# Side-chain chemistry of a minibinder for the FMN reductase NtaB

A surface that mixes nonpolar side chains, exposed backbone and hydroxyl groups poses a chemical problem: a binder must cover the greasy parts while compensating the polar groups for the water they lose. The site considered here, on the actinomycete FMN reductase (NADH) NtaB, was such a surface.

Target sequence: MSNNSVPGDSQAAPATKVEGPAPTVDPDDMRRTLAGFATGLAVVAAENEGAVVGMPVNSLVSVSLDPPLVSLSFAHTSSTWPLLKRAQRWGISVLSEDAVSVSRDLRRPTTERFSGLDVDVVDGAVFLRGALAKIGVTLQSEIQAGDHTLVLLNVISVERDESSTPLVFYNSKIRTLAA

Starting minibinder, 67 residues: SVEVIFKNVPVYRGIAVDIFLYFLENKEYMEPGRYIFEGKNGDKIIVILTPDGEVEFYIKRKKSSHQ

The predicted pose of the binder on its target:
Amino acid sequence: MSNNSVPGDSQAAPATKVEGPAPTVDPDDMRRTLAGFATGLAVVAAENEGAVVGMPVNSLVSVSLDPPLVSLSFAHTSSTWPLLKRAQRWGISVLSEDAVSVSRDLRRPTTERFSGLDVDVVDGAVFLRGALAKIGVTLQSEIQAGDHTLVLLNVISVERDESSTPLVFYNSKIRTLAA
Amino acid sequence: SVEVIFKNVPVYRGIAVDIFLYFLENKEYMEPGRYIFEGKNGDKIIVILTPDGEVEFYIKRKKSSHQ
């Protein structure tokens, strides 16, 4: 899961020295601390040269209603981000607790006329079936944010299944609300 | 890093999600690398577990153009 660190410096950083004398926060401490901030879990995916590329994310944030914007964060080391960037449209699928139920029953025979993949492709955007929410997006802008790129995305479609409850990502583990 | 290939994987509805969820929960016990799931129908799901702990995937279909 990508690290969703929040930039804390709103004023100019002290520039009396070239950066790097000593880190002020240990990355492992930061990661451990932020793992306590529960999030939803989503999958961002798109079609790229006939294949589906994507990754799970927990950095989805609603940014603006007018214009309609959301954001995601991608590590500079991500091999998925460059491939998504080439796609005109991306799908964001917010995962429901039903996804856990399906994974637990791996022996259940399902058909069938799908090619064995549980995705829908809509004009290049890729959505996972059974998602609690589906958000279609296009790339609006990129902001360099340390070792990540913060990406603003135009929201071009939304769909919500209000009868579903979400998967929750907490302490690096997948949880449900009903437990 | 490793490359692990699982052949003759039964293909069913939801298998991709099952695989992604498995990796998300178990990545700290797994070696970074490529994990390739070759379905009986010729489809492939490729999961990349990065050294940074990210899970990435590629899904390739190999149905008709190869026959």
């Amino acid at each position: 899961m990508s690290n969703n660190s929040v930039p804390g410096d709103s004023q100019a950083a002290p520039a009396t020295k070239v950066e790097g004398p000593a880190p002020t926060v240990d990355p492992d401490d930061m990661r451990r601390t932020l793992a306590g901030f529960a999030t939803g879990l989503a999958v961002v995916a798109a079609e790229n040269e006939g294949a589906v590329v994507g990754m799970p994310v927990n950095s989805l944030v609603s940014v603006s209603l007018d214009p309609p914007l959301v954001s995601l964060s991608f590590a500079h080391t991500s091999s998925t981000w460059p491939l998504l960037k080439r796609a005109q449209r991306w799908g964001i699928s917010v995962l429901s607790e039903d996804a856990v139920s399906v994974s637990r029953d791996l022996r259940r025979p399902t058909t069938e006329r799908f090619s064995g993949l549980d995705v829908d492709v809509v004009d290049g955007a890729v959505f996972l079936r059974g998602a609690l929410a589906k958000i279609g997006v296009t790339l609006q802008s990129e902001i360099q944010a340390g070792d990540h790129t913060l990406v603003l995305l135009n929201v071009i479609s939304v769909e919500r299944d209000e009868s579903s409850t979400p998967l929750v990502f907490y302490n690096s583990k997948i949880r449900t609300l009903a437990a | 890093s490793v490359e692990v290939i699982f052949k003759n994987v039964p293909v069913y509805r939801g298998i991709a999600v099952d695989i992604f969820l498995y990796f998300l929960e178990n990545k700290e016990y797994m070696e970074p690398g490529r994990y390739i799931f070759e379905g009986k129908n010729g489809d492939k799901i490729i999961v990349i577990l990065t050294p940074d702990g990210e899970v990435e995937f590629y899904i390739k279909r190999k149905k008709s153009s190869h026959q």

All structures and binding outcomes were computed, and none was checked by experiment. Each step modified the parent sequence, meaning the best design up to that point.

## 1. Lysine in place of Glu25, proline in place of Ile48

The binder's helical Glu25 lay against target Ile174, and Ile48, in its third strand, grazed target Ser79. Compared with the parent sequence, the pair was predicted to reduce affinity and was dropped. No reliable bound arrangement emerged. Proline, lacking an amide hydrogen, may have disrupted the strand, but the charge reversal could also have mattered.

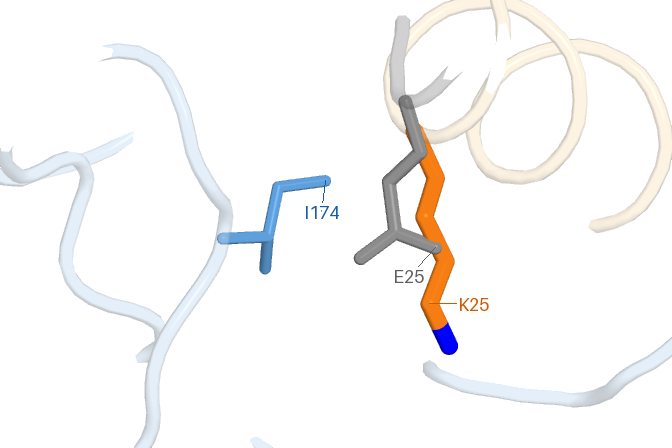
Position 25, where lysine replaced glutamate, beside target Ile174; close-ups show old side chains in gray, new ones in orange and target residues in blue. In every panel, a dashed line is a polar contact in that particular model; the discussion ignores those that don't recur across predictions.

## 2. Isoleucine in place of Tyr58

Tyr58, in the binder's fourth strand, contacted target Val53 and Leu83. The variant was predicted to outperform the parent sequence by a wide margin and replaced it. Ile58 kept only the Val53 contact, while binder Asp18 and Glu25 gained hydrogen bonds and Glu56 reached target Met55. A compact, beta-branched residue favors strand geometry and may have seated this strand better.

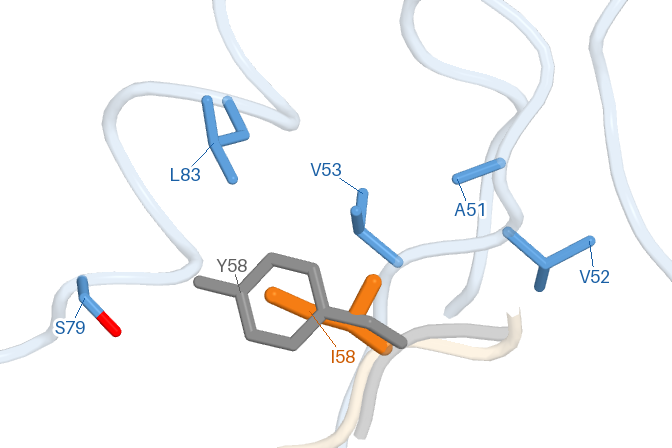
Isoleucine in place of Tyr58, near target Val53, Ser79 and Leu83.

## 3. Leucine in place of Ile15

Ile15, in the binder's helix, had no lasting contact with the target. The replacement increased predicted affinity and was kept. Leu15 only brushed target Leu117, but binder Asp43 gained a hydrogen bond to that residue's backbone and Phe57 reached target Ala45. Moving the side chain's branch point perhaps adjusted the packing nearby.

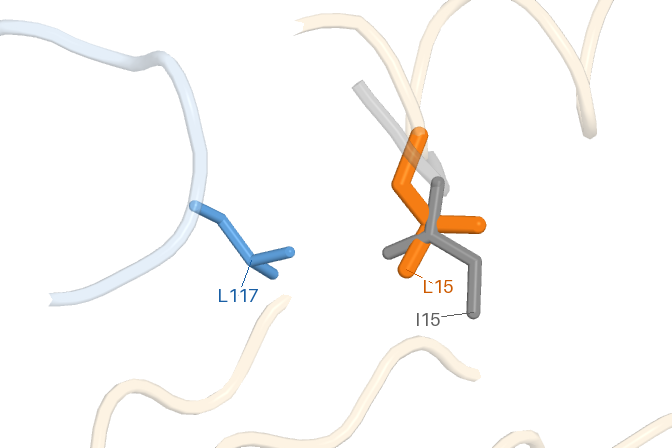
Leucine in place of Ile15, beside target Leu117.

## 4. Glutamate in place of Val55, tyrosine in place of Arg61

Binder Val55, in the fourth strand, rested on target Pro56; Arg61, in the following loop, touched target Val119 and hydrogen-bonded to its backbone. The variant's modelled hold was far looser, and it was discarded. It could not be placed with confidence. A charge at a nonpolar contact or the loss of arginine's hydrogen bond could have been responsible.

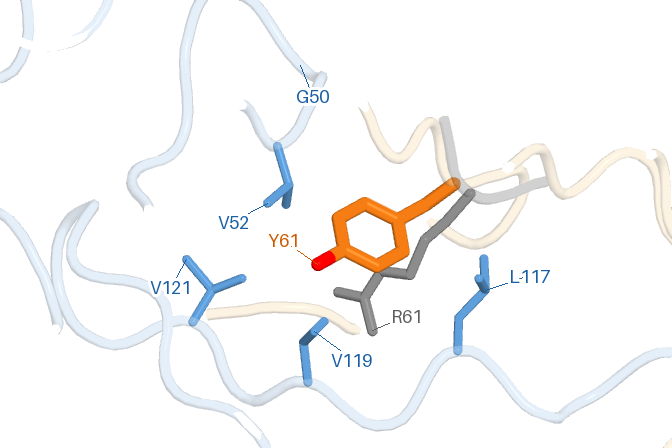
Position 61, where tyrosine replaced arginine, near target Leu117, Val119 and Val121.

## 5. Leucine in place of both Phe20 and Gly39

The binder's helical Phe20 skimmed target Val43 and Pro56, while Gly39, in the second strand, made no steady contact. Together the replacements were predicted to enhance affinity, and both were carried forward. Leu20 kept the same light contacts, and Leu39 settled against target Leu117, which binder Asp43 largely released. Nonpolar cover for Leu117 plausibly helped, though neither replacement was tested alone.

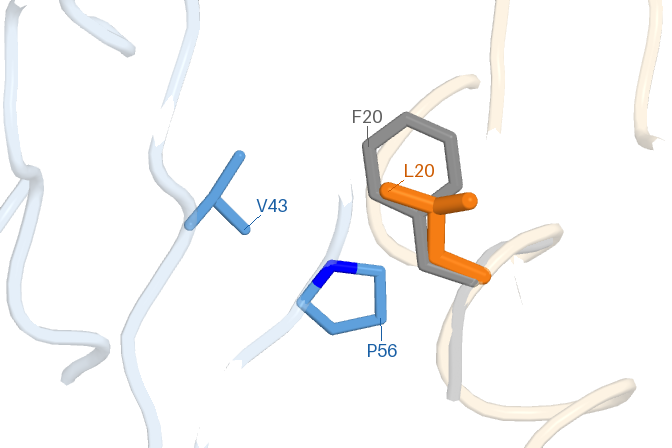
Leucine in place of Phe20, near target Val43 and Pro56.

## 6. Glutamine in place of Phe57

Phe57, in the binder's fourth strand, lay against target Val43, Gly54 and Met55 and shared a backbone hydrogen bond with Gly54. In predicted binding, the variant fell far short of the parent sequence, so phenylalanine stayed. The backbone bond survived, but the ring's packing vanished, the binder shifted, and its Glu56 lost a hydrogen bond to target Thr80. A polar amide apparently could not substitute on this nonpolar patch.

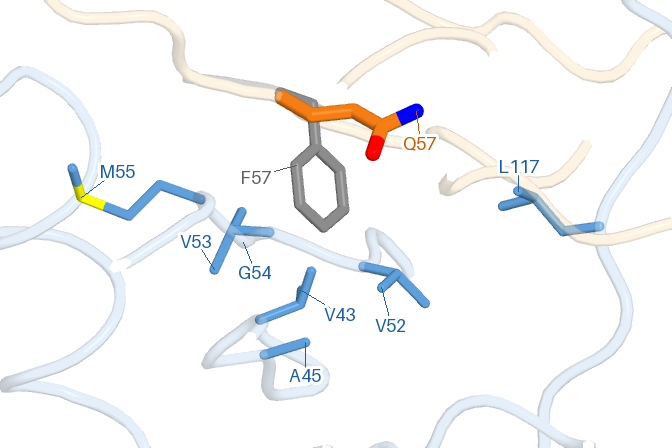
Glutamine in place of Phe57, near target Val43, Gly54 and Met55.

## 7. Valine in place of Ala16, isoleucine in place of Glu54

The binder's helical Ala16 had no stable target contact; Glu54, in the fourth strand, lightly touched target Met55 and Ala75. The change increased computed affinity, and both replacements entered the parent sequence. Val16 met target Asp118, which lost its salt bridge to binder Arg13, and Val17 regained contact with target Ala99. Ile54 additionally brushed target Thr77 and Ser78. Closer helix packing, a more strand-favoring residue, or both may have helped.

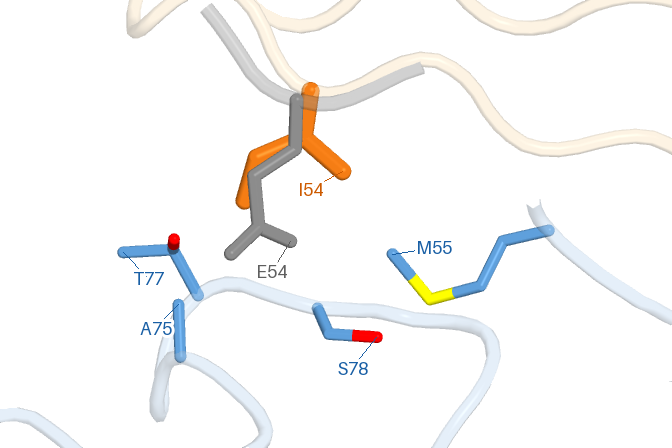
Isoleucine in place of Glu54, near target Met55, Ala75, Thr77 and Ser78.

## 8. Asparagine in place of Asp43

Asp43, in the binder's third strand, only grazed target Leu117. Judged against the parent sequence, the variant's predicted hold was looser, and aspartate was retained. Asn43 grazed the same residue, so the contacts did not explain the cost of removing this charge.

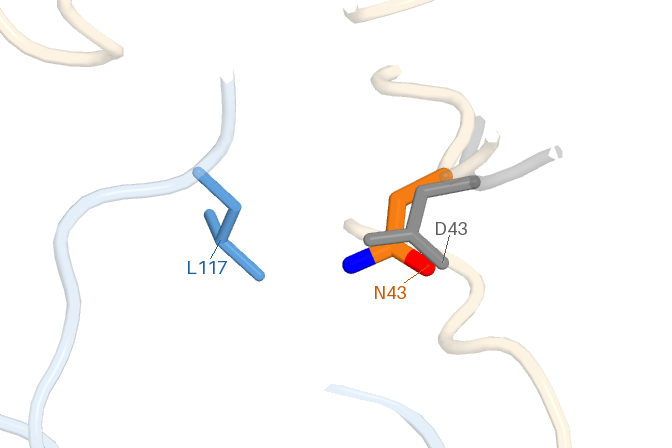
Asparagine in place of Asp43, beside target Leu117.

## 9. Serine in place of Ile48

Binder Ile48 made marginal contact with target Ser79 from the third strand. Serine was predicted to preserve affinity and was not adopted. It had no steady target contact, while binder Val16 reached target Leu117. The isoleucine's light touch probably contributed little.

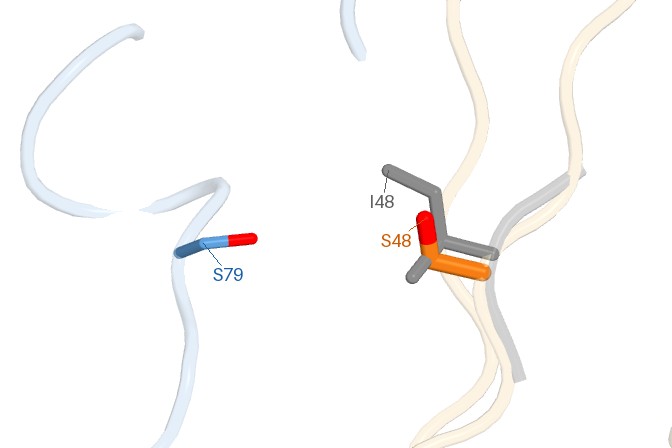
Serine in place of Ile48, near target Ser79.

## 10. Threonine in place of Asn41, glutamine in place of Ile54

Asn41, in a binder loop, by now had no lasting target contact, and Ile54 skimmed target Met55, Ala75, Thr77 and Ser78. The variant roughly matched the parent sequence in predicted binding and was set aside. Thr41 brushed target Ser115, while Gln54 hydrogen-bonded to Thr77 and leaned on Ser78. Position 54 seemed to accept either polar or nonpolar neutral side chains.

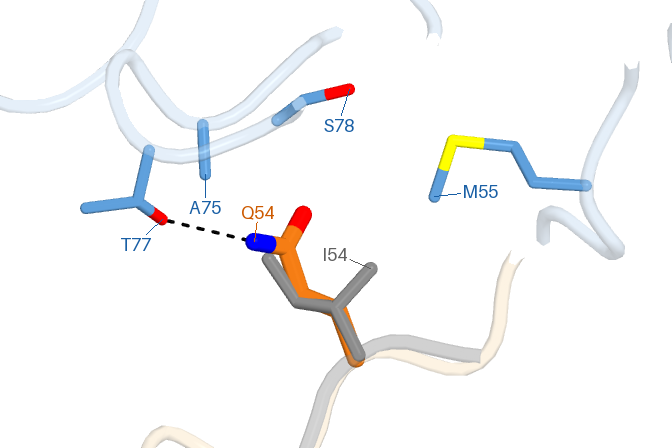
Glutamine in place of Ile54, near target Met55, Ala75, Thr77 and Ser78.

## 11. Leucine in place of Tyr22, isoleucine in place of Val55

The binder's helical Tyr22 lay outside the steady interface, whereas Val55 sat on target Pro56. The change did not appreciably alter expected affinity, and the parent sequence stood. Leu22 remained uninvolved, and Ile55 kept the proline contact, which evidently had room for a slightly larger nonpolar group.

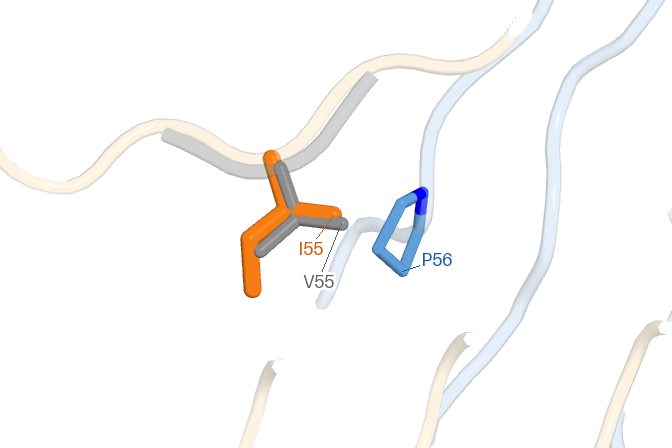
Isoleucine in place of Val55, beside target Pro56.

## 12. Arginine in place of Tyr12

Tyr12, in the loop before the binder's helix, rested against target Thr110. The variant's modelled hold was neither firmer nor looser, so tyrosine remained. Arg12 left Thr110 and faintly touched target Gly116 and Leu117, suggesting that the aromatic contact was dispensable.

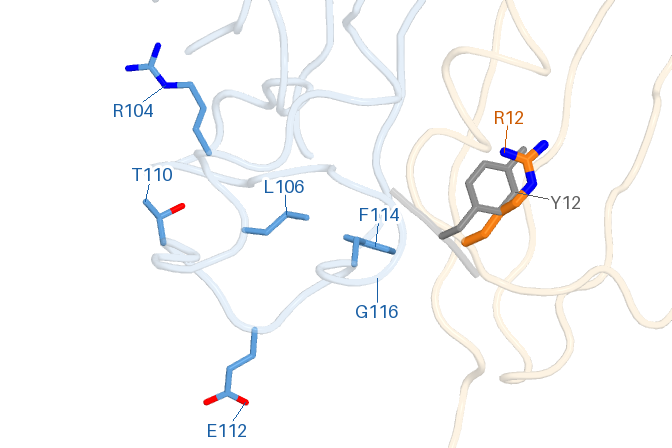
Arginine in place of Tyr12, near target Thr110, Phe114 and Gly116.

## 13. Valine in place of Arg13, arginine in place of Lys40

Of these binder loop residues, Arg13 lay against target Phe114 and Lys40 had no regular target partner. The pair was predicted to preserve affinity and was not kept. Val13 grazed target Ser101 and Asp118, and Arg40 found no partner either. The Phe114 contact was perhaps minor, or offset by binder Val16 reaching target Leu117.

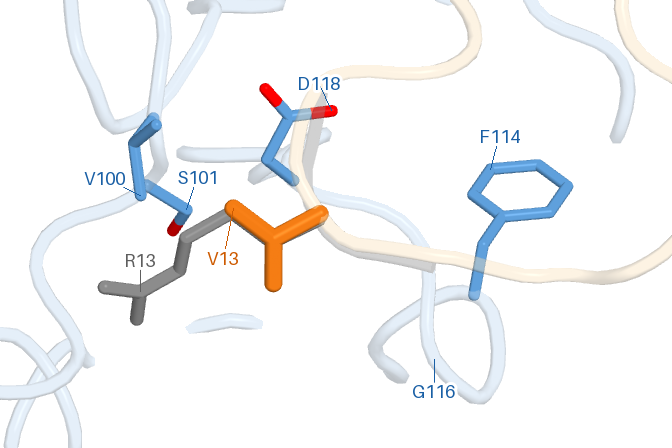
Valine in place of Arg13, near target Ser101, Phe114 and Asp118.

## 14. Phenylalanine in place of Tyr12, leucine in place of Ile19

Binder Tyr12 contacted target Thr110, while the helical Ile19 made no persistent contact. This variant was computed to bind about as well as the parent sequence, which was retained. Phe12 moved onto target Leu106, Leu19 stayed out of the interface, and binder Asp18 gained a hydrogen bond to target Ser103. The loop seemed able to trade one contact for another.

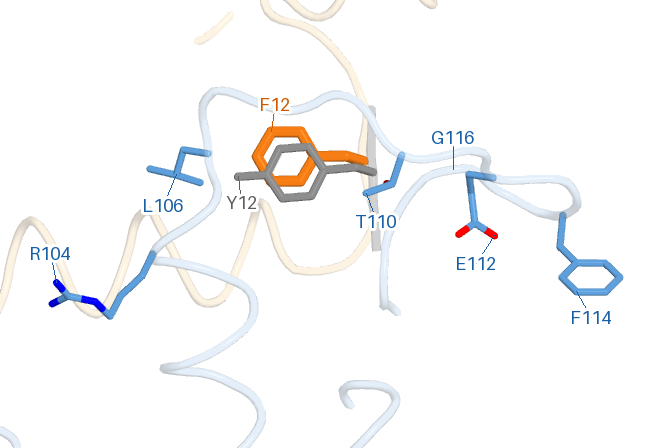
Phenylalanine in place of Tyr12, near target Leu106 and Thr110.

## 15. Tyrosine in place of Leu21, valine in place of Leu24

On the binder's helix, Leu21 touched target Leu167 and Ile174, and Leu24 touched target Leu41, Pro56 and Ile174. The change left predicted affinity essentially unaltered and was not carried forward. Tyr21 added target Val100, Val24 exchanged Leu41 for target Phe169, and binder Asp18 and Glu25 gained hydrogen bonds. This hydrophobic surface apparently allowed more than one comparable packing arrangement.

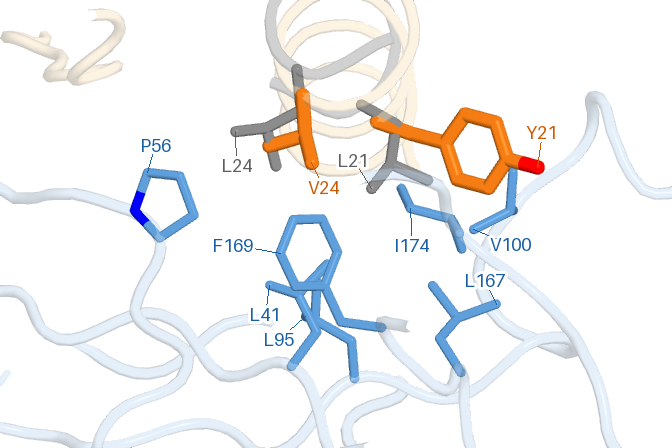
Tyrosine in place of Leu21 and valine in place of Leu24, near target Pro56, Val100, Leu167, Phe169 and Ile174.

## 16. Alanine in place of Glu56, glutamate in place of Lys60

In the binder's fourth strand, Glu56 lay against target Met55 and hydrogen-bonded to the side chains of Ser78, Ser79 and Thr80 and the backbone of the latter two. Lys60 grazed target Ala51. The variant's predicted hold was looser, and it was dropped. Ala56 kept only faint contacts, while Glu60 still grazed Ala51. The lost hydrogen bonds were the likelier cause, although the charge reversal was not tested separately.

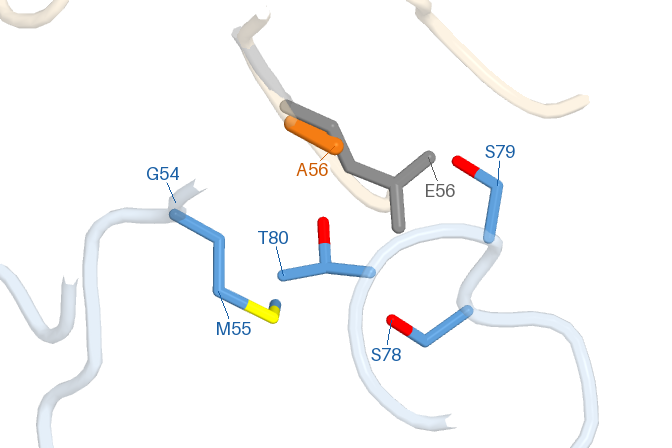
Alanine in place of Glu56, near target Met55, Ser78, Ser79 and Thr80.

## 17. Serine in place of Asp43, isoleucine in place of Glu56

Binder Asp43 brushed target Leu117, and Glu56 engaged the target's polar Ser78 to Thr80 segment. The pair was predicted to reduce affinity greatly and was rejected. No dependable complex was obtained. Isoleucine may have covered hydrogen-bond donors without satisfying them, but step 8 suggested that losing Asp43 could also have contributed.

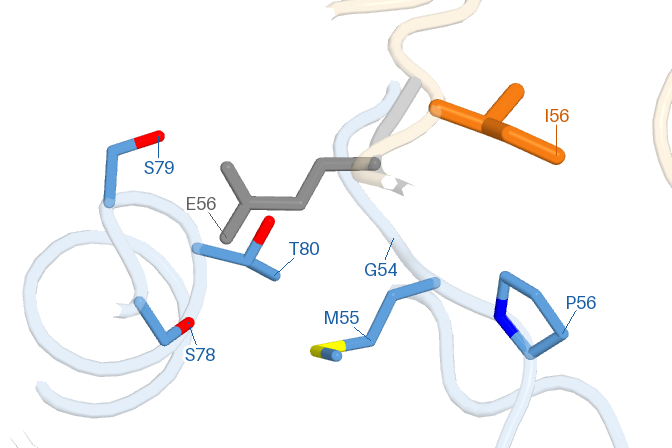
Isoleucine in place of Glu56, overlaid on the parent sequence's pose, near target Ser78, Ser79 and Thr80.

## 18. Isoleucine in place of Leu21, threonine in place of Ile59

The binder's helical Leu21 contacted target Leu167 and Ile174. Ile59, in the fourth strand, touched target Val52 and Leu117 and shared a backbone hydrogen bond with Val52. The variant underperformed the parent sequence in predicted binding and was not kept. Ile21 lost Leu167, and Thr59 lost its packing against Val52 while retaining the backbone bond. Thinner nonpolar contact at either site could have explained the decline.

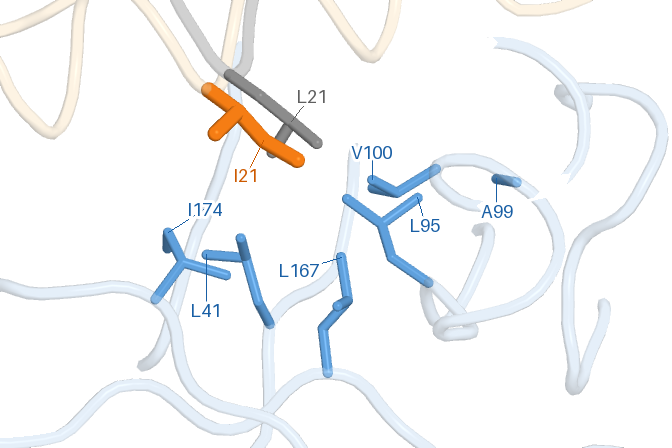
Isoleucine in place of Leu21, near target Val100, Leu167 and Ile174.

## The resulting design and the target's preferences

The best design overall was the parent sequence established in step 7: SVEVIFKNVPVYRGLVVDILLYFLENKEYMEPGRYIFELKNGDKIIVILTPDGIVEFIIKRKKSSHQ

It carried Leu15, Val16, Leu20, Leu39, Ile54 and Ile58, and its predicted binding was far better than that of the start, with a confidently modelled interface.

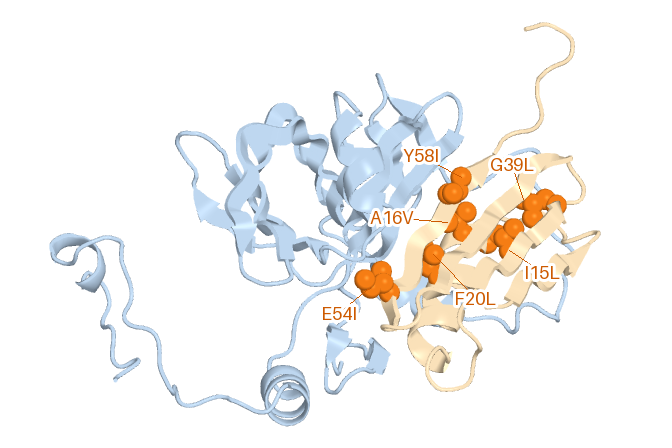
The whole complex, with the target in pale blue, the binder in pale orange and side chains differing from the start as orange spheres.

The predictions favored a binder whose fourth strand paired with the target backbone at Val52 and Gly54. Along that strand, the clearest preferences were for phenylalanine over glutamine at 57 and isoleucine over tyrosine at 58. Paired replacements also pointed to valine or isoleucine at 55, isoleucine at 59, and glutamate at 56 to accept hydrogen bonds from target Ser78 to Thr80.

Around the strand, the models favored hydrophobic packing from binder positions 21 and 24 near target Ile174, and leucine at 15 near target Leu117. Leu39 with Leu20, and Val16 with Ile54, were supported only as pairs. Aspartate was preferred at 43 for reasons the contacts left open, whereas binder loop positions 12, 13, 40 and 41 tolerated the replacements tried.

The predictions argued against polar replacements at the fourth strand's nonpolar contacts, against removing the carboxylate at 56 and, less certainly, against proline in the third strand or a positive charge at 25. Added hydrogen bonds did not by themselves ensure better predicted binding.